The starting design was an antibody Fv set against the molybdopterin synthase sulfur carrier subunit from Candidatus Hadarchaeia. All structures and binding outcomes here were computed, and none came from experiment.

Starting design: VH: EVQLQQSGPELVKPGASVKISCKASGYTFTTYNMNWMKQSPEKSLEWIGEINPGTGETTDNQKFKAKATLTVDKSSSTAYMQLKSLTSEDSAVYYCARYDGHYWGQGTSVTVSS VL: DIVLTQSPASLAVSLGQRATISCRASESLHLEFFDLLQWYQQKPGQPPKVLIYAASILISGVPARFSGSGSGTDFSLNIHPVEEDDIAMYFCQQSRKRPLTFGGGTKLEIK

Target: MKIKVTFYTRLKEFTGEAQTTVELEENGTVLDLMKKLAEKYGKPFEEYVLDPNQGIKPYIKVVAKAPATGEKLKDGSSVSILLDTDAFLKGRKEVEIYPIIGGG

Here is the predicted structure of the unmutated complex.
């Protein structure tokens, strides 16, 4: 499956671009996505988004646009979904990645 | 699956100390700060502080700085909170929670009885 | 400290209707791209469960009948349609500044 990824703030400095497309297996997770991006953009990106144990750093937020299965839109409006590290990306077409530092 | 398992209920006398444990499993313990909250029977939640399990560094709510001490044991993936000089105002349910707020312990009831 | 004021303190709604809970902050919760206000649900005898991150971002696995809105200092949690499973206390919580602070809570009942 193909996922469009949009980078915000400091992430664009490591990637040199605002957006990319990543191919994942149908059972690919948010963590799998981040590892593919780290492979693509190299060590500076990897060290910014992954800890030494290859977990996603807590200040990195991965947000998807609805709908996915079970995420009904009540009035036709879009819903943004915060995805956990183990969340499957099946049924998603695009995600946004934000570094949120300081506030928690 | 991620779990935060807290130690059991405490019934203690005024002036005593208690140490509440929070054992983490199902994720890399050092990745997320551990938060501690107090919930009194008639009150909202209060944030006591947080601890970085990798460094042991804490950020404490000034209100609780003299009351609560936060520690971790990395080898057992366990966070601790010690409450000292207990009074009836300390009677509450205490929670540990992962920094992202997605996982909370089941709560530890502390009852301070004269 | 940032004070969060919730209203109402309690409400009763019929099944299938809309419930709206307000949270007002004593200062702006805005940081960069987000307003750092979370919404929690707490059922009796259970720990709190996060529903909404950063005012309007739904936590994965939470039903879409929960939605959050607002910015700056004024925020709302909306539940539509209300179901029996939604009987709980609801808290807002800010992460803009330490110490982290919570609203006083709103009790939701089915009438």
């Amino acid at each position: 499956m193909k996922i469009k990824v949009t980078f915000y703030t400091r992430l664009k400095e490591f990637t040199g671009e605002a957006q990319t497309t990543v191919e994942l297996e149908e059972n690919g997770t948010v963590l799998d996505l981040m590892k593919k991006l780290a492979e693509k953009y190299g060590k500076p990106f990897e060290e910014y988004v992954l800890d030494p144990n290859q977990g996603i750093k807590p200040y990195i937020k991965v947000v998807a646009k609805a709908p996915a299965t079970g995420e009904k839109l009540k009035d036709g409006s879009s819903v943004s979904i915060l995805l956990d590290t183990d969340a499957f990306l099946k049924g998603r077409k695009e995600v946004e990645i934000y570094p949120i530092i300081g506030g928690g | 699956e991620v779990q935060l398992q807290q130690s059991g209920p405490e019934l203690v006398k005024p002036g005593a100390s208690v140490k509440i444990s929070c054992k983490a499993s199902g994720y890399t313990f050092t990745t997320y700060n551990m938060n501690w909250m107090k919930q009194s029977p008639e009150k909202s939640l209060e944030w006591i502080g947080e601890i970085n399990p990798g460094t042991g560094e804490t950020t404490d709510n000034q209100k609780f700085k003299a009351k609560a001490t936060l520690t971790v044991d990395k080898s057992s993936s366990t966070a601790y909170m010690q409450l000292k000089s207990l009074t009836s105002e300390d009677s509450a349910v205490y929670y540990c929670a992962r920094y992202d707020g997605h996982y909370w312990g089941q709560g530890t009831s502390v009852t301070v009885s004269s | 400290d940032i004070v969060l004021t919730q209203s109402p303190a309690s409400l009763a709604v019929s099944l299938g209707q809309r419930a709206t809970i307000s949270c007002r902050a004593s200062e702006s919760l805005h940081l960069e791209f987000f307003d750092l206000l979370q919404w929690y649900q707490q059922k009796p005898g259970q720990p709190p469960k996060v529903l909404i991150y950063a005012a309007s971002i739904l936590i994965s696995g939470v039903p879409a009948r929960f939605s959050g809105s607002g910015s700056g200092t004024d925020f709302s949690l909306n539940i539509h349609p209300v179901e029996e499973d939604d009987i709980a206390m609801y808290f807002c919580q800010q992460s803009r500044k330490r110490p982290l602070t919570f609203g006083g809570g709103t009790k939701l009942e089915i009438k």

Binder residues carry H: or L: for the heavy or light chain, target residues have no prefix, and numbering is sequential along each chain.

CDR-L2 lay along a target strand, with L:Leu58 and L:Ser60 pairing their backbones with the stretch from Ser80 to Leu82. In CDR-L1, L:Phe33 and L:Phe34 covered Tyr8, Thr9, Tyr98 and Ile100. The heavy chain gathered around Pro58, where H:Thr31 hydrogen-bonded to Asp51 and H:Tyr99 reached the target's glycine tail.

## Variant 1: L:I57L

L:Ile57 in CDR-L2 rested against Val63, Ser80, Ile81 and Leu82. With leucine there, the design was predicted to bind better and became the parent, the basis for further replacements. Leucine kept only the Val63 contact, while L:Ser67 gained a hydrogen bond to Lys74. Moving the side-chain branch away from the backbone may have eased the fit, though the contacts alone did not explain the gain.

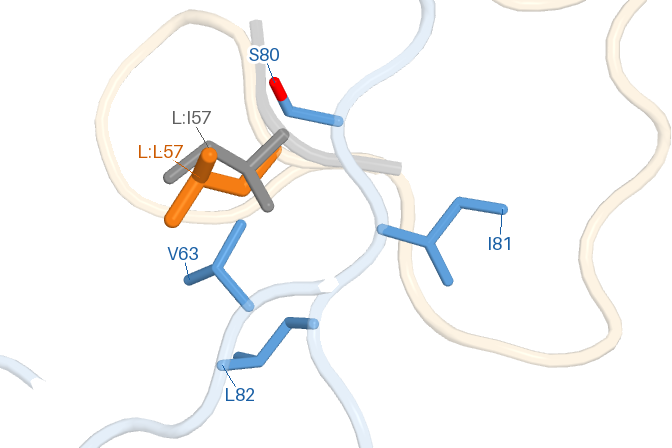
L:I57L beside Val63, Ser80, Ile81 and Leu82, with the old side chain gray, the new one orange and target residues blue. In every panel, a dashed line is a polar contact in that particular model; the discussion ignores those that don't recur across predictions.

## Variant 2: H:Y32H + L:I59M + L:R96L

H:Tyr32 touched Pro58, L:Ile59 touched Leu82, and L:Arg96 in CDR-L3 grazed Gly102. The modelled interaction got weaker, so the parent stayed. Histidine and methionine kept the old partners and leucine made a backbone hydrogen bond with Gly103, but H:Thr31 lost both Asp51 and Pro58. That loss may have mattered, although no single replacement could be blamed.

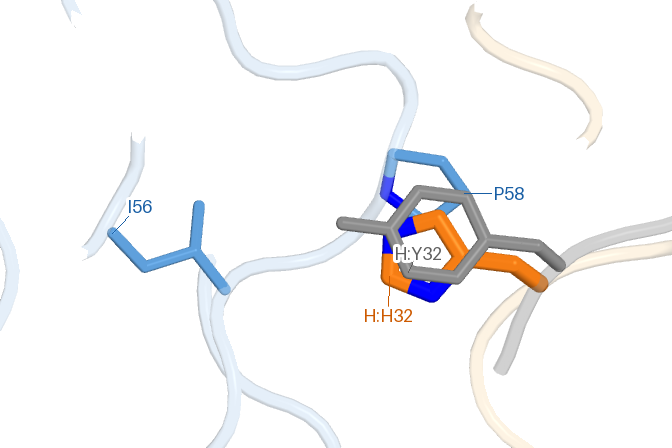
H:Y32H near Ile56 and Pro58.

## Variant 3: H:T31M + L:L31W + L:L58K

H:Thr31 contacted Asp51 and Pro58, L:Leu31 brushed Ile101, and L:Leu58 leaned on Val79 while pairing with the strand. Predicted affinity was far lower, and the set was dropped. No reliable binding geometry emerged, leaving the cause unresolved among a lost hydroxyl, a bulky ring and a new charge.

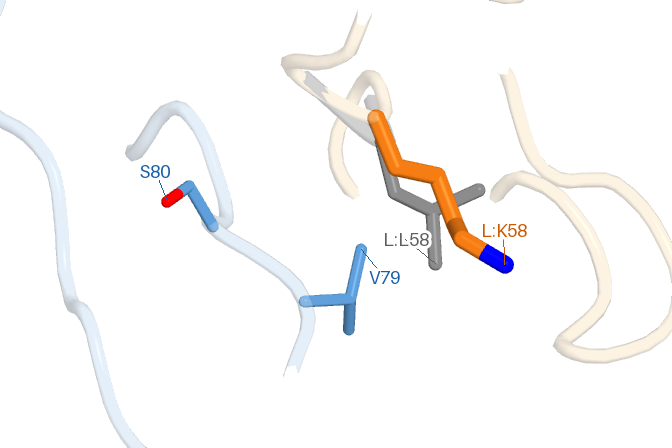
L:L58K with Val79 and Ser80.

## Variant 4: H:Y99F + L:I59T + L:S95Y

H:Tyr99 in CDR-H3 lay against Pro58, Gly103 and Gly104, and L:Ile59 against Leu82. L:Ser95 in CDR-L3 touched Gly103 and hydrogen-bonded to the Gly104 backbone. This combination was predicted to bind far worse and was discarded. The complex could not be placed with confidence. A large ring replacing serine might have crowded the tail, but the three effects could not be separated.

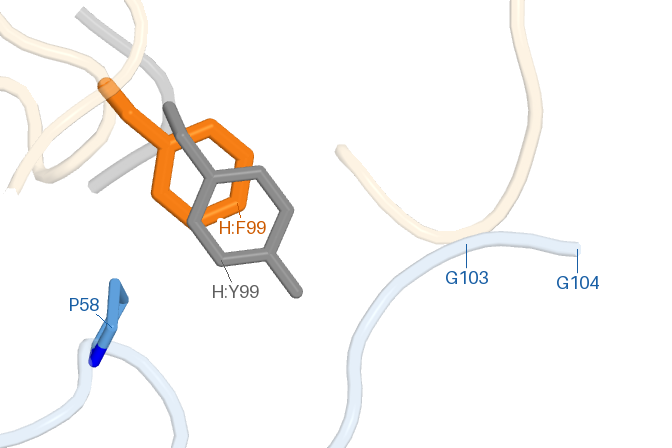
H:Y99F with Pro58, Gly103 and Gly104.

## Variant 5: L:L58R

L:Leu58, the strand-pairing residue over Val79, was now replaced alone. Arginine was predicted to be deleterious, and leucine remained. The backbone pairing and Val79 contact survived, and arginine added packing against Ile81 and a hydrogen bond to the Glu71 backbone. However, L:Ser67 lost its bond to Lys74. A positive charge probably suited this hydrophobic patch poorly, especially with a lysine nearby.

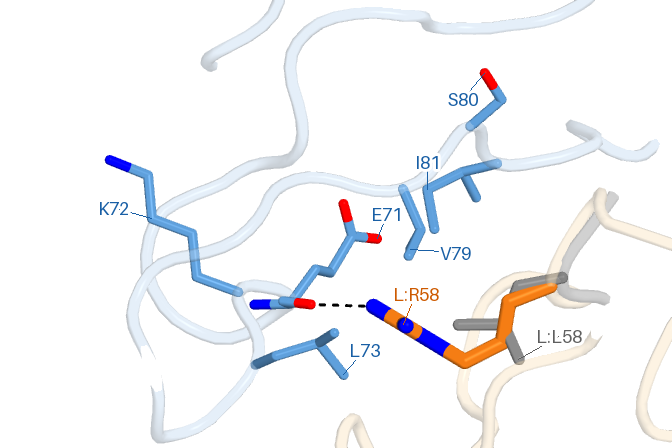
L:L58R among Glu71, Lys72, Leu73, Val79, Ser80 and Ile81.

## Variant 6: L:F34H

L:Phe34 in CDR-L1 sat on Tyr98 and Ile100. Predicted affinity was higher with histidine, and this variant became the parent. The smaller, more polar ring held both partners. Elsewhere H:Tyr103 hydrogen-bonded to Asp84, L:Tyr53 met Ile100 and L:Ser60 met Leu83, while L:Phe33 left Tyr8 and Tyr98. The benefit may have come from letting the wider interface settle differently.

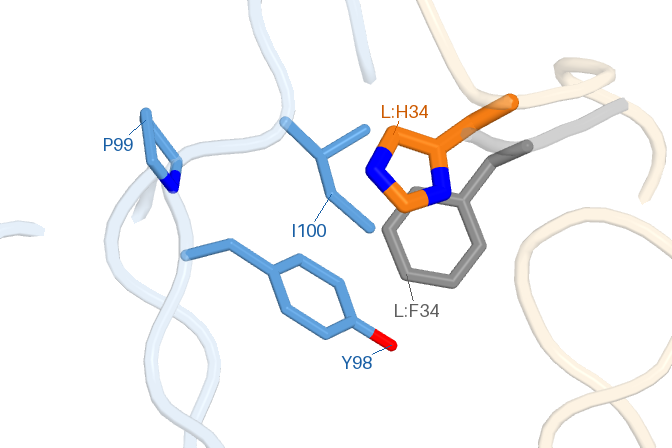
L:F34H alongside Tyr98, Pro99 and Ile100.

## Variant 7: H:T31L

H:Thr31 in CDR-H1 hydrogen-bonded to Asp51 and touched Pro58. The leucine variant was predicted to bind worse and was set aside. Leucine still reached Asp51 but could not bond to it, and H:Thr28 lost Asn53. The likely cost was offering a carboxylate a hydrocarbon in place of a hydroxyl.

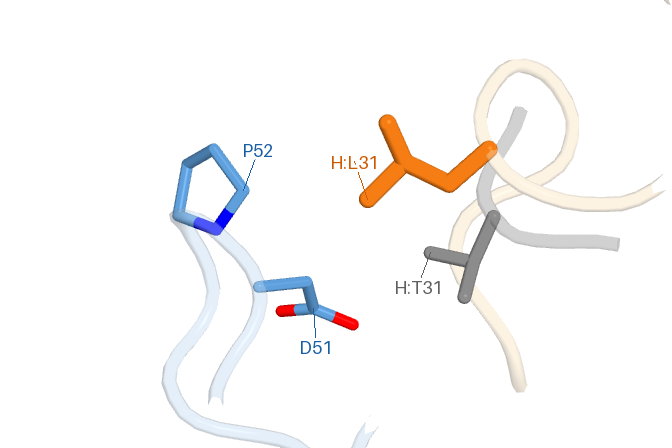
H:T31L near Asp51 and Pro52, with the old binder superimposed on the new pose.

## Variant 8: L:L36F

L:Leu36 in CDR-L1 rested on Gly102. Phenylalanine made the modelled interaction much weaker and was not kept. The ring touched both Ile100 and Gly102, but L:Tyr53 lost Ile100 and H:Tyr99 lost its packing and hydrogen bond with Gly103. The added bulk seemed to win its contact at its neighbours' expense.

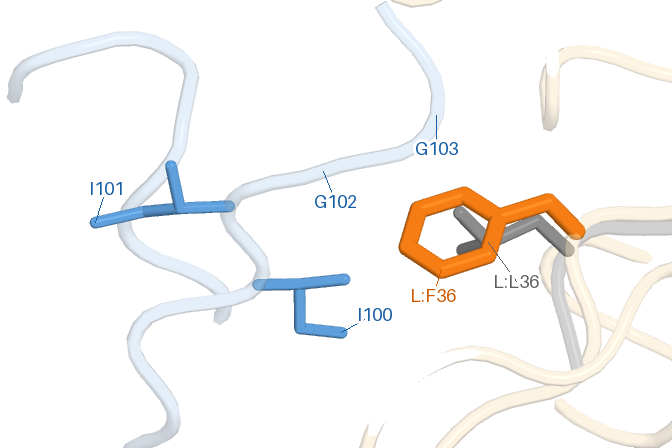
L:L36F beside Ile100, Ile101, Gly102 and Gly103.

## Variant 9: H:T28Y

H:Thr28 in CDR-H1 touched only Asn53. Tyrosine was predicted to be neutral, leaving the parent in place. It met the same asparagine, while a hydrogen bond to Gly103 passed from H:Tyr99 to the L:Ser95 backbone. This position probably had room for a ring but offered it nothing extra.

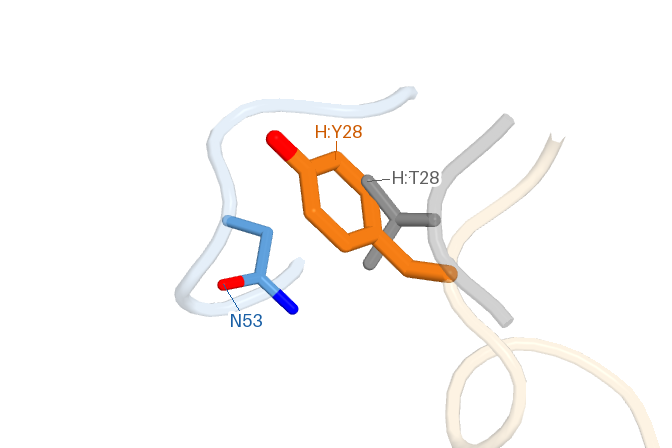
H:T28Y next to Asn53.

## Variant 10: H:Y99D

In this parent, H:Tyr99 covered Pro58, Gly103 and Gly104 and hydrogen-bonded to both glycine backbones. Aspartate was predicted to be strongly deleterious, so tyrosine stayed. The short side chain only skimmed Pro58. Lost packing was one possible cause, and another was the added negative charge beside H:Asp100 and near the end of the target chain.

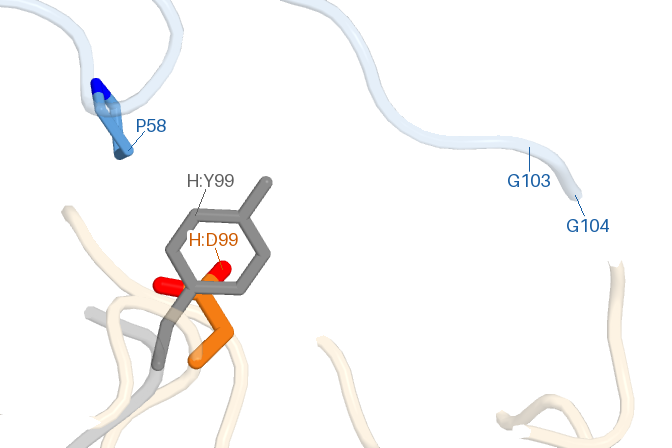
H:Y99D with Pro58, Gly103 and Gly104.

## Variant 11: H:Y99R

The same tyrosine, spanning Pro58 and the tail, was changed to arginine. Predicted affinity was about the same, and the parent was retained. Arginine scarcely reached Gly103, while L:Ser95 and L:Arg96 formed backbone hydrogen bonds with that glycine. Since the ring's packing could be lost without clear penalty, charge became the likelier explanation for the aspartate result.

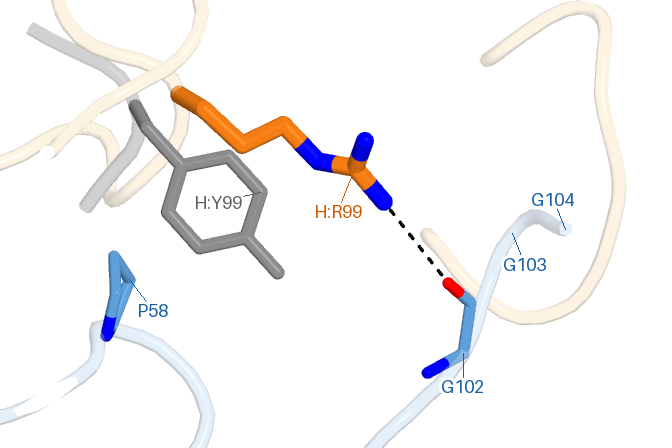
H:Y99R near Pro58 and Gly102 to Gly104.

## Variant 12: L:L58D

L:Leu58 now covered Val79 and Ile81 while pairing with Ser80 and Leu82. With aspartate the design was predicted to bind far worse, and it was dropped. The backbone bonds held and a salt bridge to Lys74 formed, but the Val79 contact disappeared, along with several heavy-chain contacts. As both charges had fared poorly here, hydrophobic coverage appeared to matter more than a new polar bond.

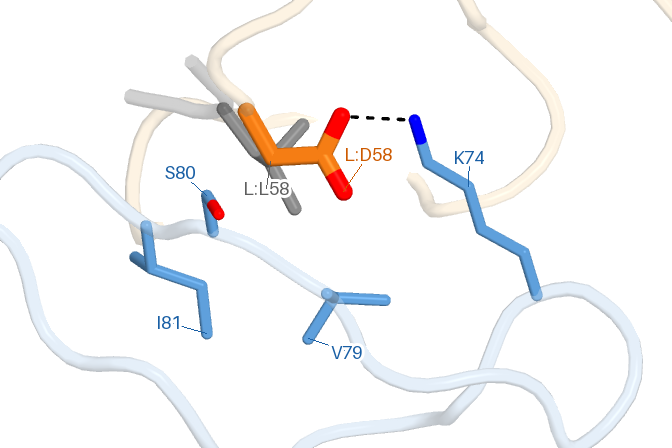
L:L58D with Lys74, Val79, Ser80 and Ile81.

## Variant 13: L:F33L + L:S60Q + L:R98F

L:Phe33 touched Thr9, L:Ser60 paired with Leu82 and touched Leu83, and L:Arg98 in CDR-L3 hydrogen-bonded to the Gly103 backbone. The modelled interaction got stronger, and all three replacements entered the parent. Leucine contacted Tyr8, Thr9 and Tyr98. Glutamine kept serine's contacts and added a hydrogen bond to the Asp84 backbone, while phenylalanine lay against Gly103. Better nonpolar fit and longer polar reach were both plausible contributors, but no replacement was tested alone.

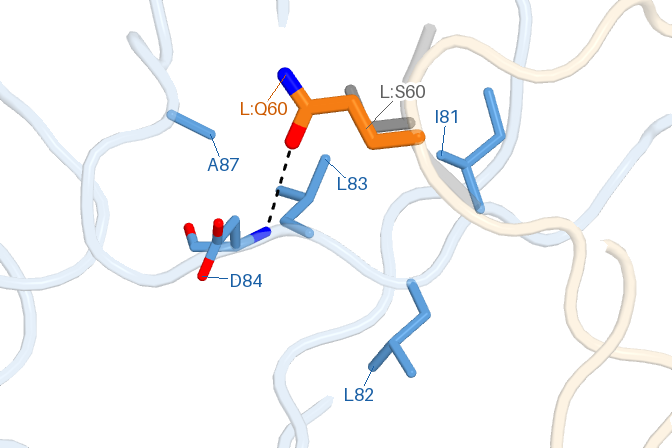
L:S60Q alongside Ile81, Leu82, Leu83, Asp84 and Ala87.

## Variant 14: H:Y99F

H:Tyr99 now touched Pro58 and all three tail glycines, with a hydrogen bond to the Gly102 backbone. Removing its hydroxyl was predicted to be neutral, and the parent stood. Phenylalanine made no consistent target contact, while H:Asp100 picked up Pro58. As with arginine, the tyrosine's contacts appeared dispensable.

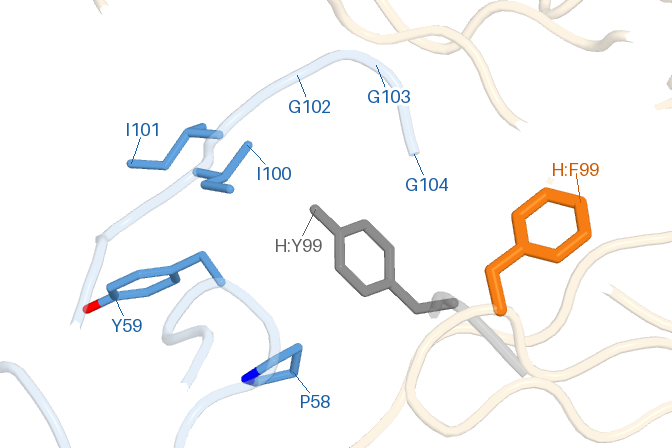
H:Y99F with Pro58, Tyr59 and the stretch from Ile100 to Gly104.

## Variant 15: L:L36F

In the updated parent, L:Leu36 made only glancing contact with Ile100, Ile101 and Gly102. Predicted affinity was lower with phenylalanine, so leucine was kept. The ring pressed against all three residues, but L:Leu33 lost Thr9. The penalty was smaller than before, yet bulk here again seemed to disturb contacts elsewhere.

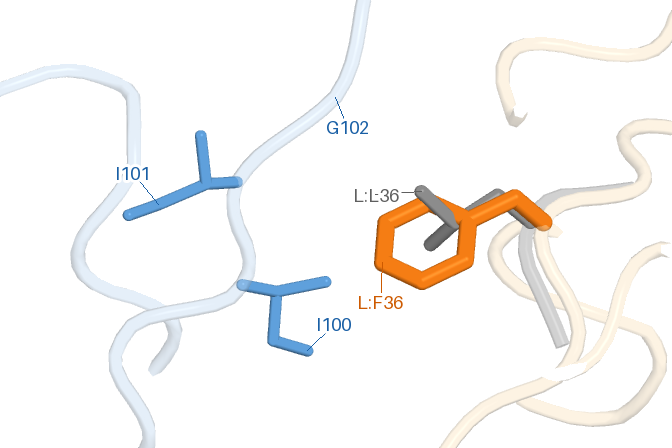
L:L36F beside Ile100, Ile101 and Gly102.

## The resulting design and its lessons

The best design was variant 13, carrying L:F33L + L:F34H + L:I57L + L:S60Q + L:R98F. It was predicted to bind far better than the start, with a confidently modelled interface.

Final design: VH: EVQLQQSGPELVKPGASVKISCKASGYTFTTYNMNWMKQSPEKSLEWIGEINPGTGETTDNQKFKAKATLTVDKSSSTAYMQLKSLTSEDSAVYYCARYDGHYWGQGTSVTVSS VL: DIVLTQSPASLAVSLGQRATISCRASESLHLELHDLLQWYQQKPGQPPKVLIYAASLLIQGVPARFSGSGSGTDFSLNIHPVEEDDIAMYFCQQSRKFPLTFGGGTKLEIK

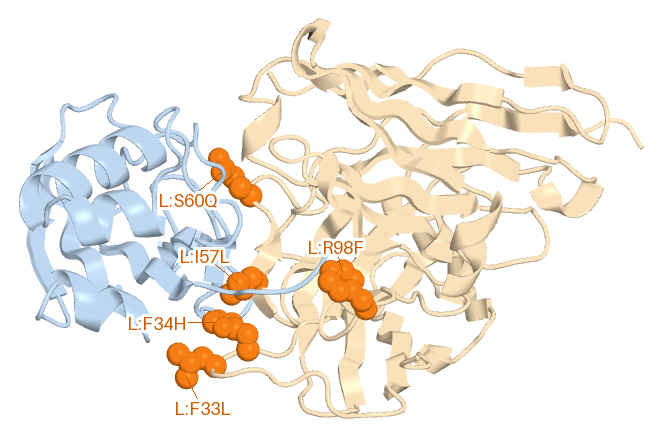
The whole final complex, with the target pale blue, the binder pale orange and side chains that differ from the start as orange spheres.

The predictions favored an interface led by the light chain, with CDR-L2 paired backbone to backbone with Ser80 and Leu82. Along that strand they preferred hydrophobic L:Leu58 over Val79, and leucine over isoleucine at L:57. Against Tyr98 and Ile100, histidine did better than phenylalanine at L:34. L:Leu33, L:Gln60 and L:Phe98 were supported as a group, supplying nonpolar contacts at Tyr8 and Gly103 and a polar link to the Asp84 backbone.

On the heavy chain, the models favored a small hydrogen-bond donor at H:31, facing Asp51. H:28 tolerated tyrosine, and H:99 tolerated arginine or phenylalanine. The changes to avoid were either charge at L:58, aspartate at H:99, leucine at H:31 and a bulky ring at L:36 beside the glycine tail. At L:58 and L:36, predicted affinity fell even when the new side chain made additional contacts.